Client: A cysteine lies among acidic side chains and leucines at the site I want to bind, on a HEAT repeat domain-containing protein from Gammaproteobacteria.

The target: MTKELSSEDCKKCIGYLLERSEDANTRVAAAESLMYCIGQAPKDALFKVLMDDSEPDYMREEAAGSLGTLWAESEIEYERLIQIQPPLLDEVLCDFDLYNLKLNKSKLGKSLNLFVERYVGRKFMA

My starting minibinder, 63 residues long: SPAQDVKEYLLGYAEFMVKDPEKRAEIKRLAEQTMDSLEAAGASSPTVFLSARRIAREIRRNA

Folding the sequences together gives this model.
């Protein structure tokens, strides 16, 4: 929230994330760093990795977490959210809970709670 | 403090998710120790929340 990456650094992180031959630790770090980015490109890259069954589970988990943060801090892409299945959906929803603890709660208000209850069948813990 | 708020969240999450009492107690100790250490070290909010994400994953793995 108080930390942002430059556009140049964000592009580098996307490049590292999408390069499957890249060192695993570097890819994880790139996925984590993308939550500090702004714009659509980070969301698109994270969602691509999240939904790719050929990716290792740990990469899909990292992508889900960072995407959850980006969605909570900006616009939630509900048409993509509804496609995510457990257990990865739990990663995203947990990040929504943690975001609420950061105090920028307006984007996680009543409308999101109703969406989650209606389309996912669960309540947020908080 | 952010670390204490996160600690309370994680303890409740573990209580809700982890059914094995022994695993539940162990994970709750991990959450307490981690968040107390981060608070004592003056860790930034981003660091606290990244650590919380990792602990939440461990909670889910023990569900």
């Amino acid at each position: 929230m108080t930390k942002e990456l430059s556009s140049e650094d964000c592009k580098k992180c996307i490049g590292y994330l999408l390069e499957r031959s890249e060192d695993a630790n570097t890819r994880v770090a790139a996925a984590e760093s993308l939550m500090y980015c702004i714009g659509q490109a980070p969301k698109d890259a994270l969602f691509k990795v999240l939904m790719d069954d050929s990716e290792p589970d740990y990469m899909r988990e990292e992508a889900a977490g960072s995407l959850g943060t980006l969605w909570a801090e900006s616009e939630i892409e509900y048409e993509r959210l509804i496609q995510i299945q457990p257990p990865l959906l739990d990663e995203v929803l947990c990040d929504f809970d943690l975001y609420n603890l950061k105090l920028n709660k307006s984007k996680l208000g009543k409308s999101l709670n109703l969406f989650v209850e209606r389309y996912v069948g669960r309540k947020f813990m908080a | 403090s952010p670390a204490q708020d996160v600690k309370e969240y994680l303890l409740g999450y573990a209580e809700f998710m982890v059914k094995d009492p022994e695993k539940r107690a162990e994970i709750k100790r991990l959450a307490e120790q981690t968040m107390d250490s981060l608070e004592a070290a003056g860790a930034s909010s981003p660091t606290v929340f990244l650590s919380a994400r990792r602990i939440a994953r461990e909670i889910r793995r023990n569900a």

Consultant: That is the target's Cys94, and the binder faces the surrounding surface with helices 1 and 3. All the structures and binding effects here are model predictions, so experiments might show something different.

Client: Binder Arg57, on helix 3, forms salt bridges with the target's Glu62 and Glu91. Is Arg57Val something I'd regret ordering?

Consultant: Probably; predicted binding gets worse. No reliable pose emerges, but a short, neutral valine cannot pair with those glutamates, which is the likely cost.

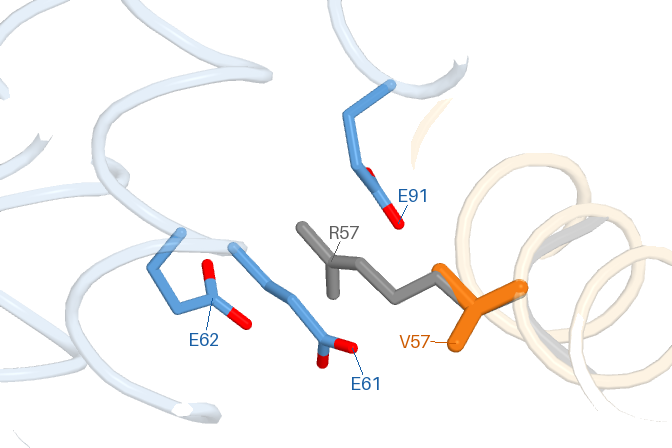
Arg57Val overlaid on the earlier pose, with the old side chain gray, the new one orange, and target residues Glu61, Glu62 and Glu91 blue. Dashes in these pictures mark polar contacts in a single prediction; the text counts only contacts that most of the models share.

Client: Binder Arg53, also on helix 3, hydrogen-bonds to the target's Thr69 and Gly65 backbone and pairs with Asp95. Does Arg53Tyr represent an improvement?

Consultant: No, a predicted regression. Its placement is uncertain; presumably a rigid, uncharged ring cannot reproduce arginine's polar network.

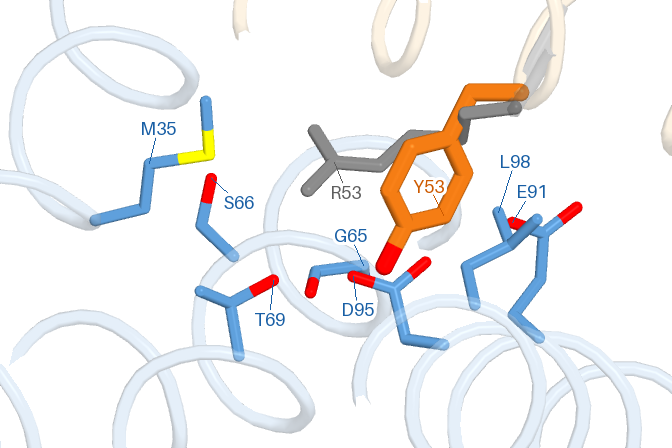
Arg53Tyr overlaid on the earlier pose, near target Gly65, Thr69 and Asp95.

Client: On helix 1, binder Tyr9 rests against target Cys94, Asp97, Leu98 and Leu101, hydrogen-bonding to Asp97. My colleague thinks Tyr9Ala binds more poorly. Is that true?

Consultant: Yes, the prediction agrees. There is no trustworthy pose, though a methyl group would probably leave much of that patch uncovered.

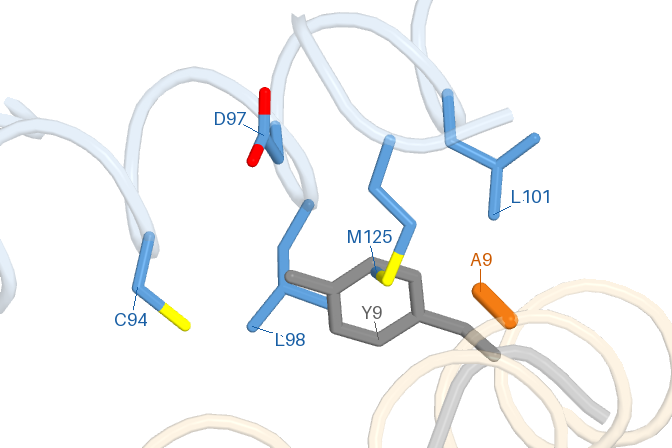
Tyr9Ala with target Cys94, Asp97, Leu98 and Leu101.

Client: Binder Arg54, on helix 3, makes a salt bridge with target Glu32. Give me a call on Arg54Lys: keep, cut, or indifferent?

Consultant: Indifferent; computed binding is flat. Lysine only grazes Glu32, suggesting that this bridge contributes little. The starting design remains the incumbent, our best so far.

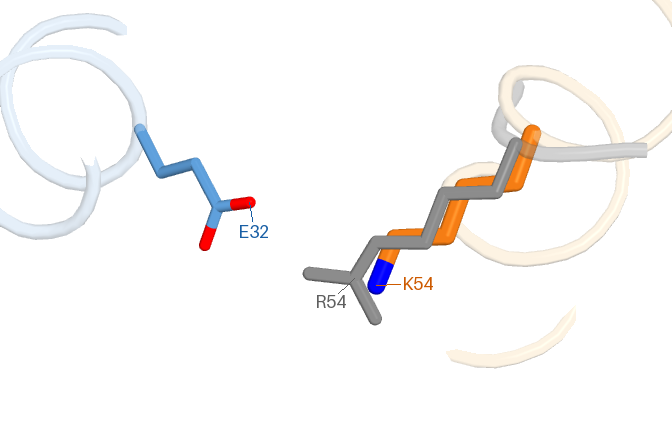
Arg54Lys beside target Glu32.

Client: Would I regret Tyr9Leu, replacing the ring that lies against the target's Leu98 and Leu101?

Consultant: Probably; modelled binding weakens, and the pose is unresolved. Hydrophobicity alone seems insufficient, since leucine lacks both tyrosine's broad face and its hydroxyl.

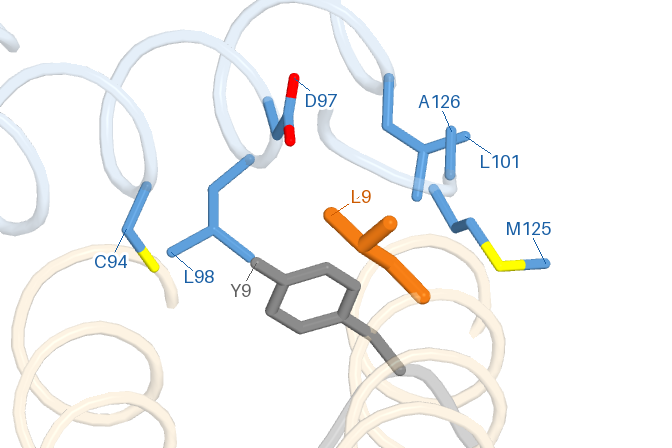
Tyr9Leu with target Cys94, Asp97, Leu98 and Leu101.

Client: Back at the binder arginine that bridges target Glu62 and Glu91, is Arg57Leu an improvement?

Consultant: No, it is predicted to be a step backward. Without a dependable pose, I can only infer that leucine, though longer than valine, suffers from the same missing charge.

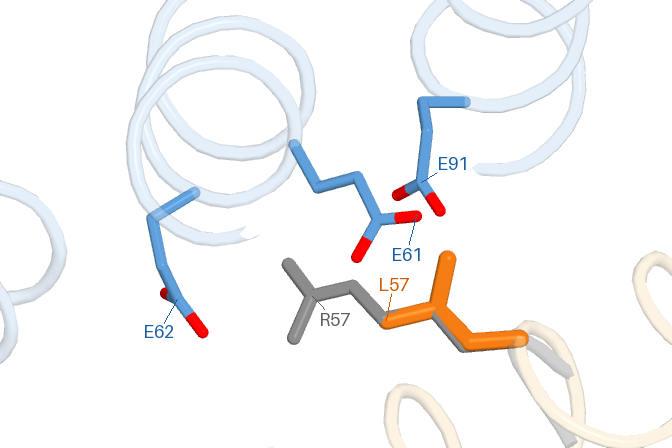
Arg57Leu overlaid on the earlier pose, near target Glu61, Glu62 and Glu91.

Client: Binder Val6, on helix 1, hardly reaches target Leu101. My colleague expects Val6Met to bind more poorly than the incumbent. Your opinion?

Consultant: No, it is predicted to bind more strongly, and it becomes the incumbent. Methionine settles against target Leu98 and Lys102, probably because its long, flexible chain fills space valine cannot. Meanwhile, binder Phe49 trades target Leu101 for Tyr99, and binder Leu50 meets target Glu32.

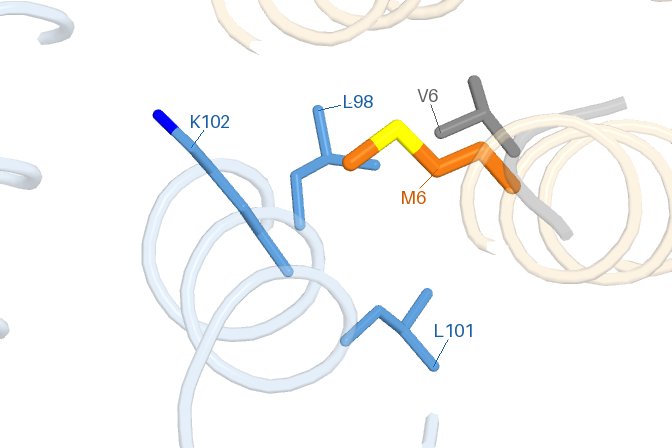
Val6Met with target Leu98, Leu101 and Lys102.

Client: Binder Tyr13, further along helix 1, leans on target Met125. Keep, cut, or indifferent on Tyr13Arg?

Consultant: Keep; predicted binding improves. Arginine forms a salt bridge with target Asp90 and lies against Cys94, so the gain plausibly comes from engaging another acid. It joins Met6 in the incumbent.

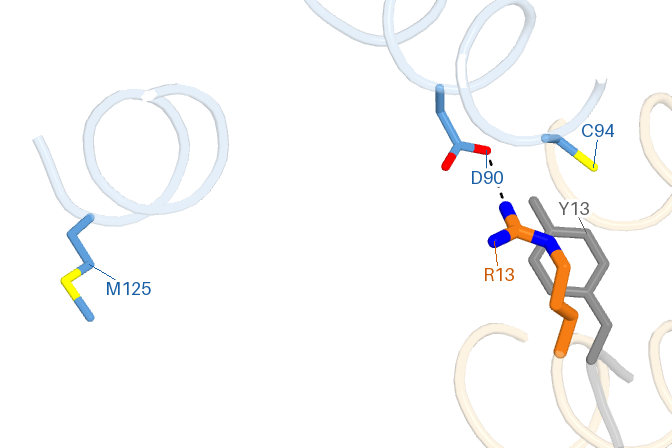
Tyr13Arg with target Asp90, Cys94 and Met125.

Client: In this incumbent, binder Arg57 also touches target Glu61 and hydrogen-bonds to its backbone, besides bridging Glu62 and Glu91. Would I regret ordering Arg57Asn?

Consultant: Very probably; computed binding is far worse. No convincing pose appears. Asparagine is polar but short and neutral, so hydrogen-bonding ability alone apparently cannot serve here.

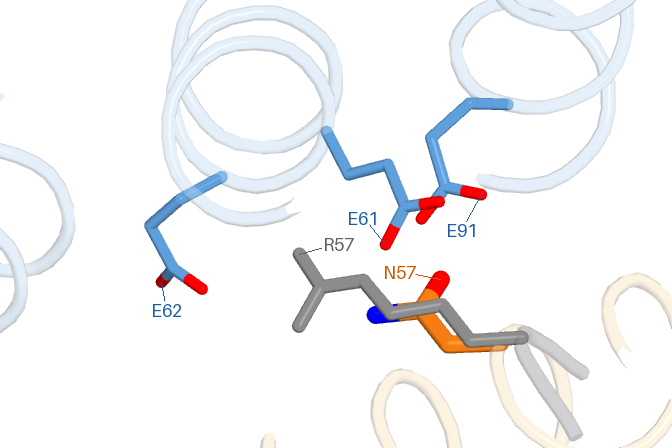
Arg57Asn with target Glu61, Glu62 and Glu91.

Client: Binder Pro2, on helix 1, skims target Leu101 and Lys102, while binder Pro46, on helix 3, skims target Tyr36. Does Pro2Val+Pro46Glu improve binding?

Consultant: Yes, a predicted improvement, and both mutations carry forward. Val2 stays marginal, whereas Glu46 presses against Tyr36, hydrogen-bonds to it and forms a salt bridge with Lys102. Binder Phe49 gains target Asp95, and binder Leu50 eases away from target Glu32. Glu46 offers a plausible explanation, but this round does not separate the two mutations.

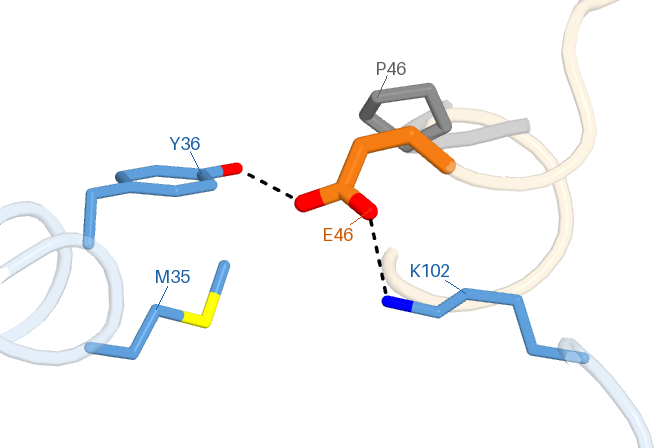
Pro46Glu with target Met35, Tyr36 and Lys102.

Client: Binder Met6 now contacts target Leu98, Leu101 and Lys102; binder Leu50, on helix 3, just brushes target Glu32, Met35 and Tyr36. Is Met6Leu+Leu50Met weaker, as my colleague thinks?

Consultant: Yes, far weaker in the prediction. Leu6 retains both leucines but loses Lys102, and binder Phe49 loses target Asp95. Yet Met50 nestles against Glu32 and Met35, and binder Val2 and Ser45 pick up Lys102. These contacts don't explain so large a drop, and neither mutation can be blamed alone.

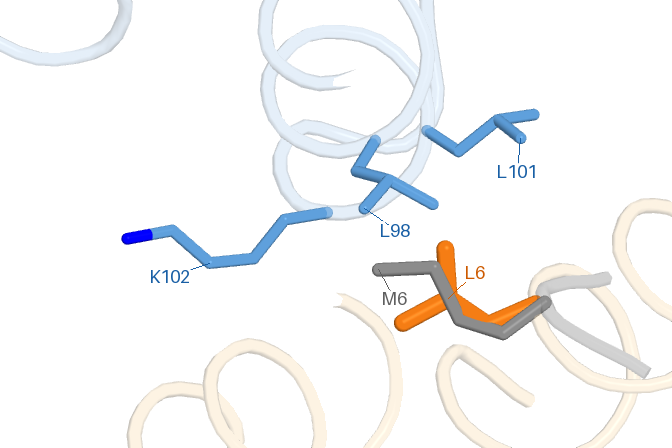
Met6Leu with target Leu98, Leu101 and Lys102.

Client: Binder Arg61, near the end of helix 3, pairs with target Glu61. What's your call on Arg61Asn?

Consultant: Cut; modelled binding worsens. Asparagine scarcely reaches the glutamate, so the lost salt bridge is the likely cause.

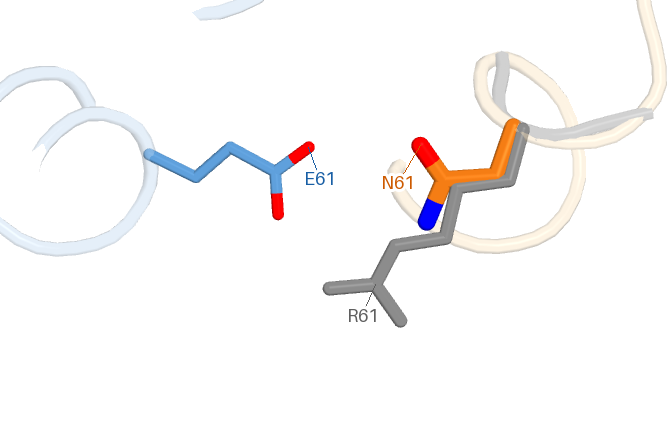
Arg61Asn beside target Glu61.

Client: Neighbouring binder Arg60 lies along target Asp90 and Glu91, forming salt bridges with both. Is Arg60Lys an order I'd regret?

Consultant: Probably; binding is expected to get worse. Lysine bridges target Glu61 and Glu91, but gives up Asp90 and the close packing. The charge is unchanged, which suggests that arginine's reach and flat guanidinium group matter.

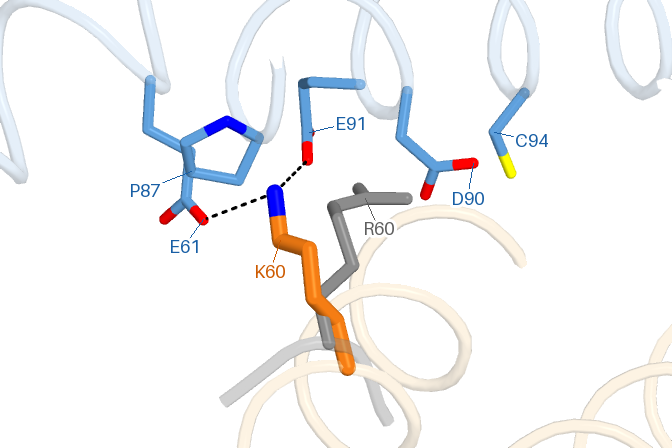
Arg60Lys with target Glu61, Asp90 and Glu91.

Client: Binder Tyr9 still covers the target patch around Cys94 and Asp97, and binder Arg61 still pairs with target Glu61. Is Tyr9Arg+Arg61Tyr an improvement?

Consultant: No, a large predicted regression, with no credible pose to inspect. Both positions suffer under other single substitutions, so either or both could contribute.

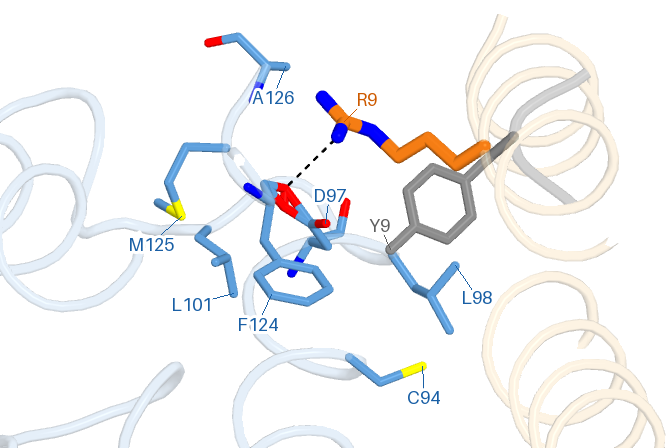
Tyr9Arg with target Cys94, Asp97, Leu98 and Leu101.

Client: Tyr9Asn replaces that same ring, with its hydrogen bond to target Asp97. My colleague suspects poorer binding than the incumbent. Do you agree?

Consultant: Yes, predicted binding is much poorer. Asparagine still hydrogen-bonds to Asp97 and touches target Leu101, and binder Arg13 even gains a bridge to Asp97. However, this position's contacts with target Cys94 and Leu98 disappear. Taken with alanine and leucine, that points to the value of the broad aromatic ring.

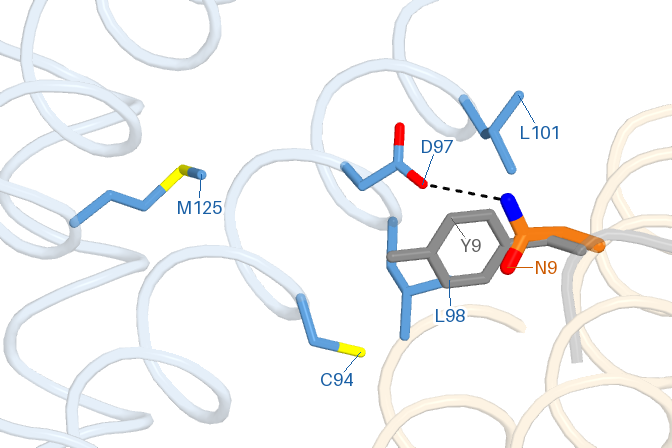
Tyr9Asn with target Cys94, Asp97, Leu98 and Leu101.

Client: What about Arg57Leu on the present incumbent, where the arginine still bridges target Glu62 and Glu91? Keep, cut, or indifferent?

Consultant: Cut; computed binding falls sharply. Leucine touches Glu91 but forms neither bridge. Binder Arg53 gains target Met35, while binder Glu46 and Phe49 lose packing against target Tyr36 and Asp95, respectively. The mutations carried forward apparently cannot compensate for the missing charge.

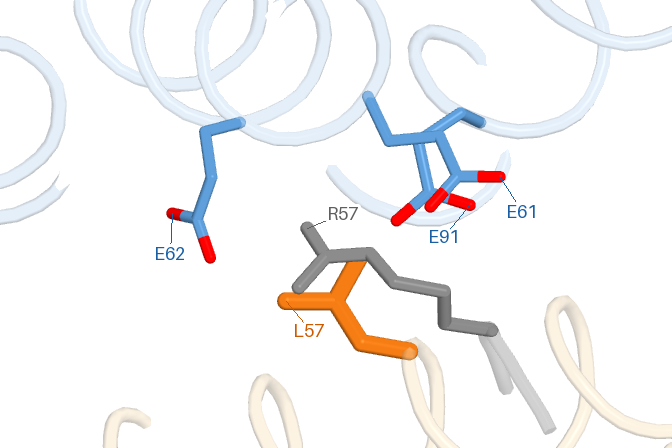
Arg57Leu with target Glu61, Glu62 and Glu91.

Client: Arg57Ile+Arg60Tyr replaces the binder arginines that between them pair with target Glu62, Asp90 and Glu91. Would I regret it?

Consultant: Very likely; predicted binding is far worse, and the pose is uncertain. Removing both charges probably leaves that acidic cluster short of partners, though each mutation's share is unknown.

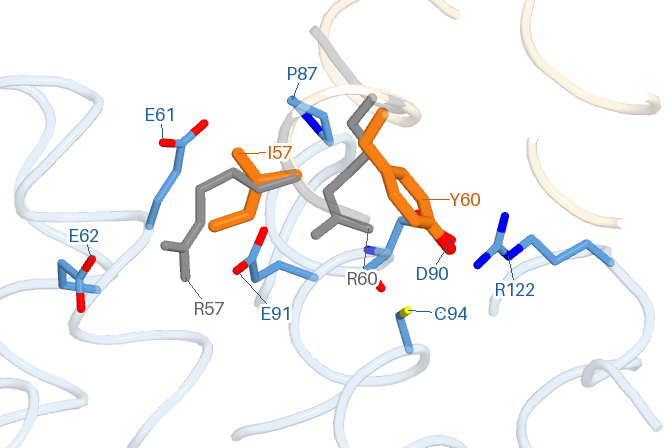
Arg57Ile+Arg60Tyr overlaid on the earlier pose, near target Glu61, Glu62, Asp90 and Glu91.

Client: Binder Arg13 bridges target Asp90 and contacts Cys94 and Met125, but sits near the target's positively charged Arg122. Does Arg13Trp improve binding?

Consultant: No, the model gives a large regression. Tryptophan keeps Cys94 and Met125 and removes the like-charge pairing, but forfeits Asp90. Since tyrosine also trails arginine here, the salt bridge seems to outweigh any repulsion.

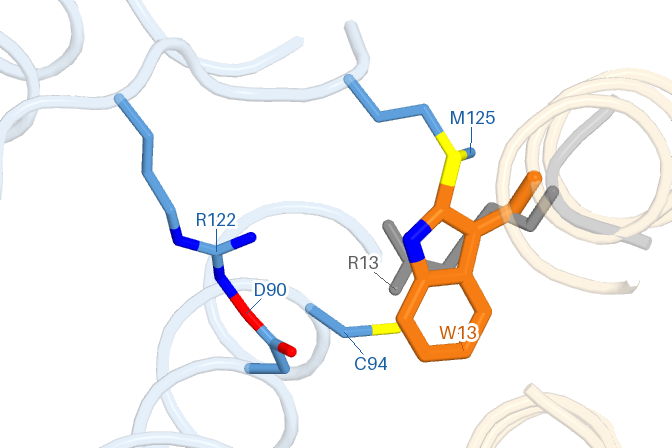
Arg13Trp with target Asp90, Cys94, Arg122 and Met125.

Client: Which design comes out best overall?

Consultant: The one carrying Pro2Val+Val6Met+Tyr13Arg+Pro46Glu. It is predicted to bind far better than the start, with a confidently modelled interface.

Its sequence: SVAQDMKEYLLGRAEFMVKDPEKRAEIKRLAEQTMDSLEAAGASSETVFLSARRIAREIRRNA

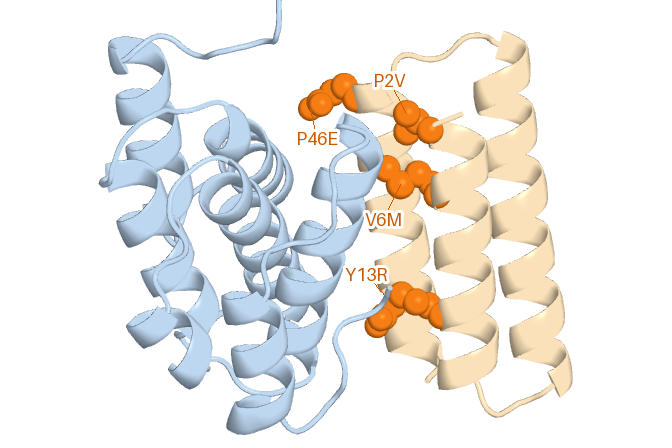
The whole final complex, with the target pale blue, the binder pale orange, and side chains that differ from the start as orange spheres.

Client: So what does this target want from a binder?

Consultant: The predictions favor arginines facing its acids. On binder helix 3, Arg53 serves target Asp95, Thr69 and Gly65; Arg57 serves Glu62 and Glu91; Arg60 serves Asp90 and Glu91; and Arg61 serves Glu61. Helix 1 adds Arg13 against Asp90.

Around the target's Leu98 and Leu101, they favor tyrosine's ring at binder position 9 and methionine's reach at position 6. Binder Phe49 and Ala52 also cover Leu98, though no round varies them. The favored design also places a negative charge, binder Glu46, beside target Tyr36 and Lys102, with the caveat that it arrives together with Val2.

The predictions argue against neutral replacements for those arginines, lysine at binder position 60, smaller side chains at position 9, and the Met6Leu+Leu50Met pair. Binder position 54 looks more forgiving, accepting lysine with little change in expected binding.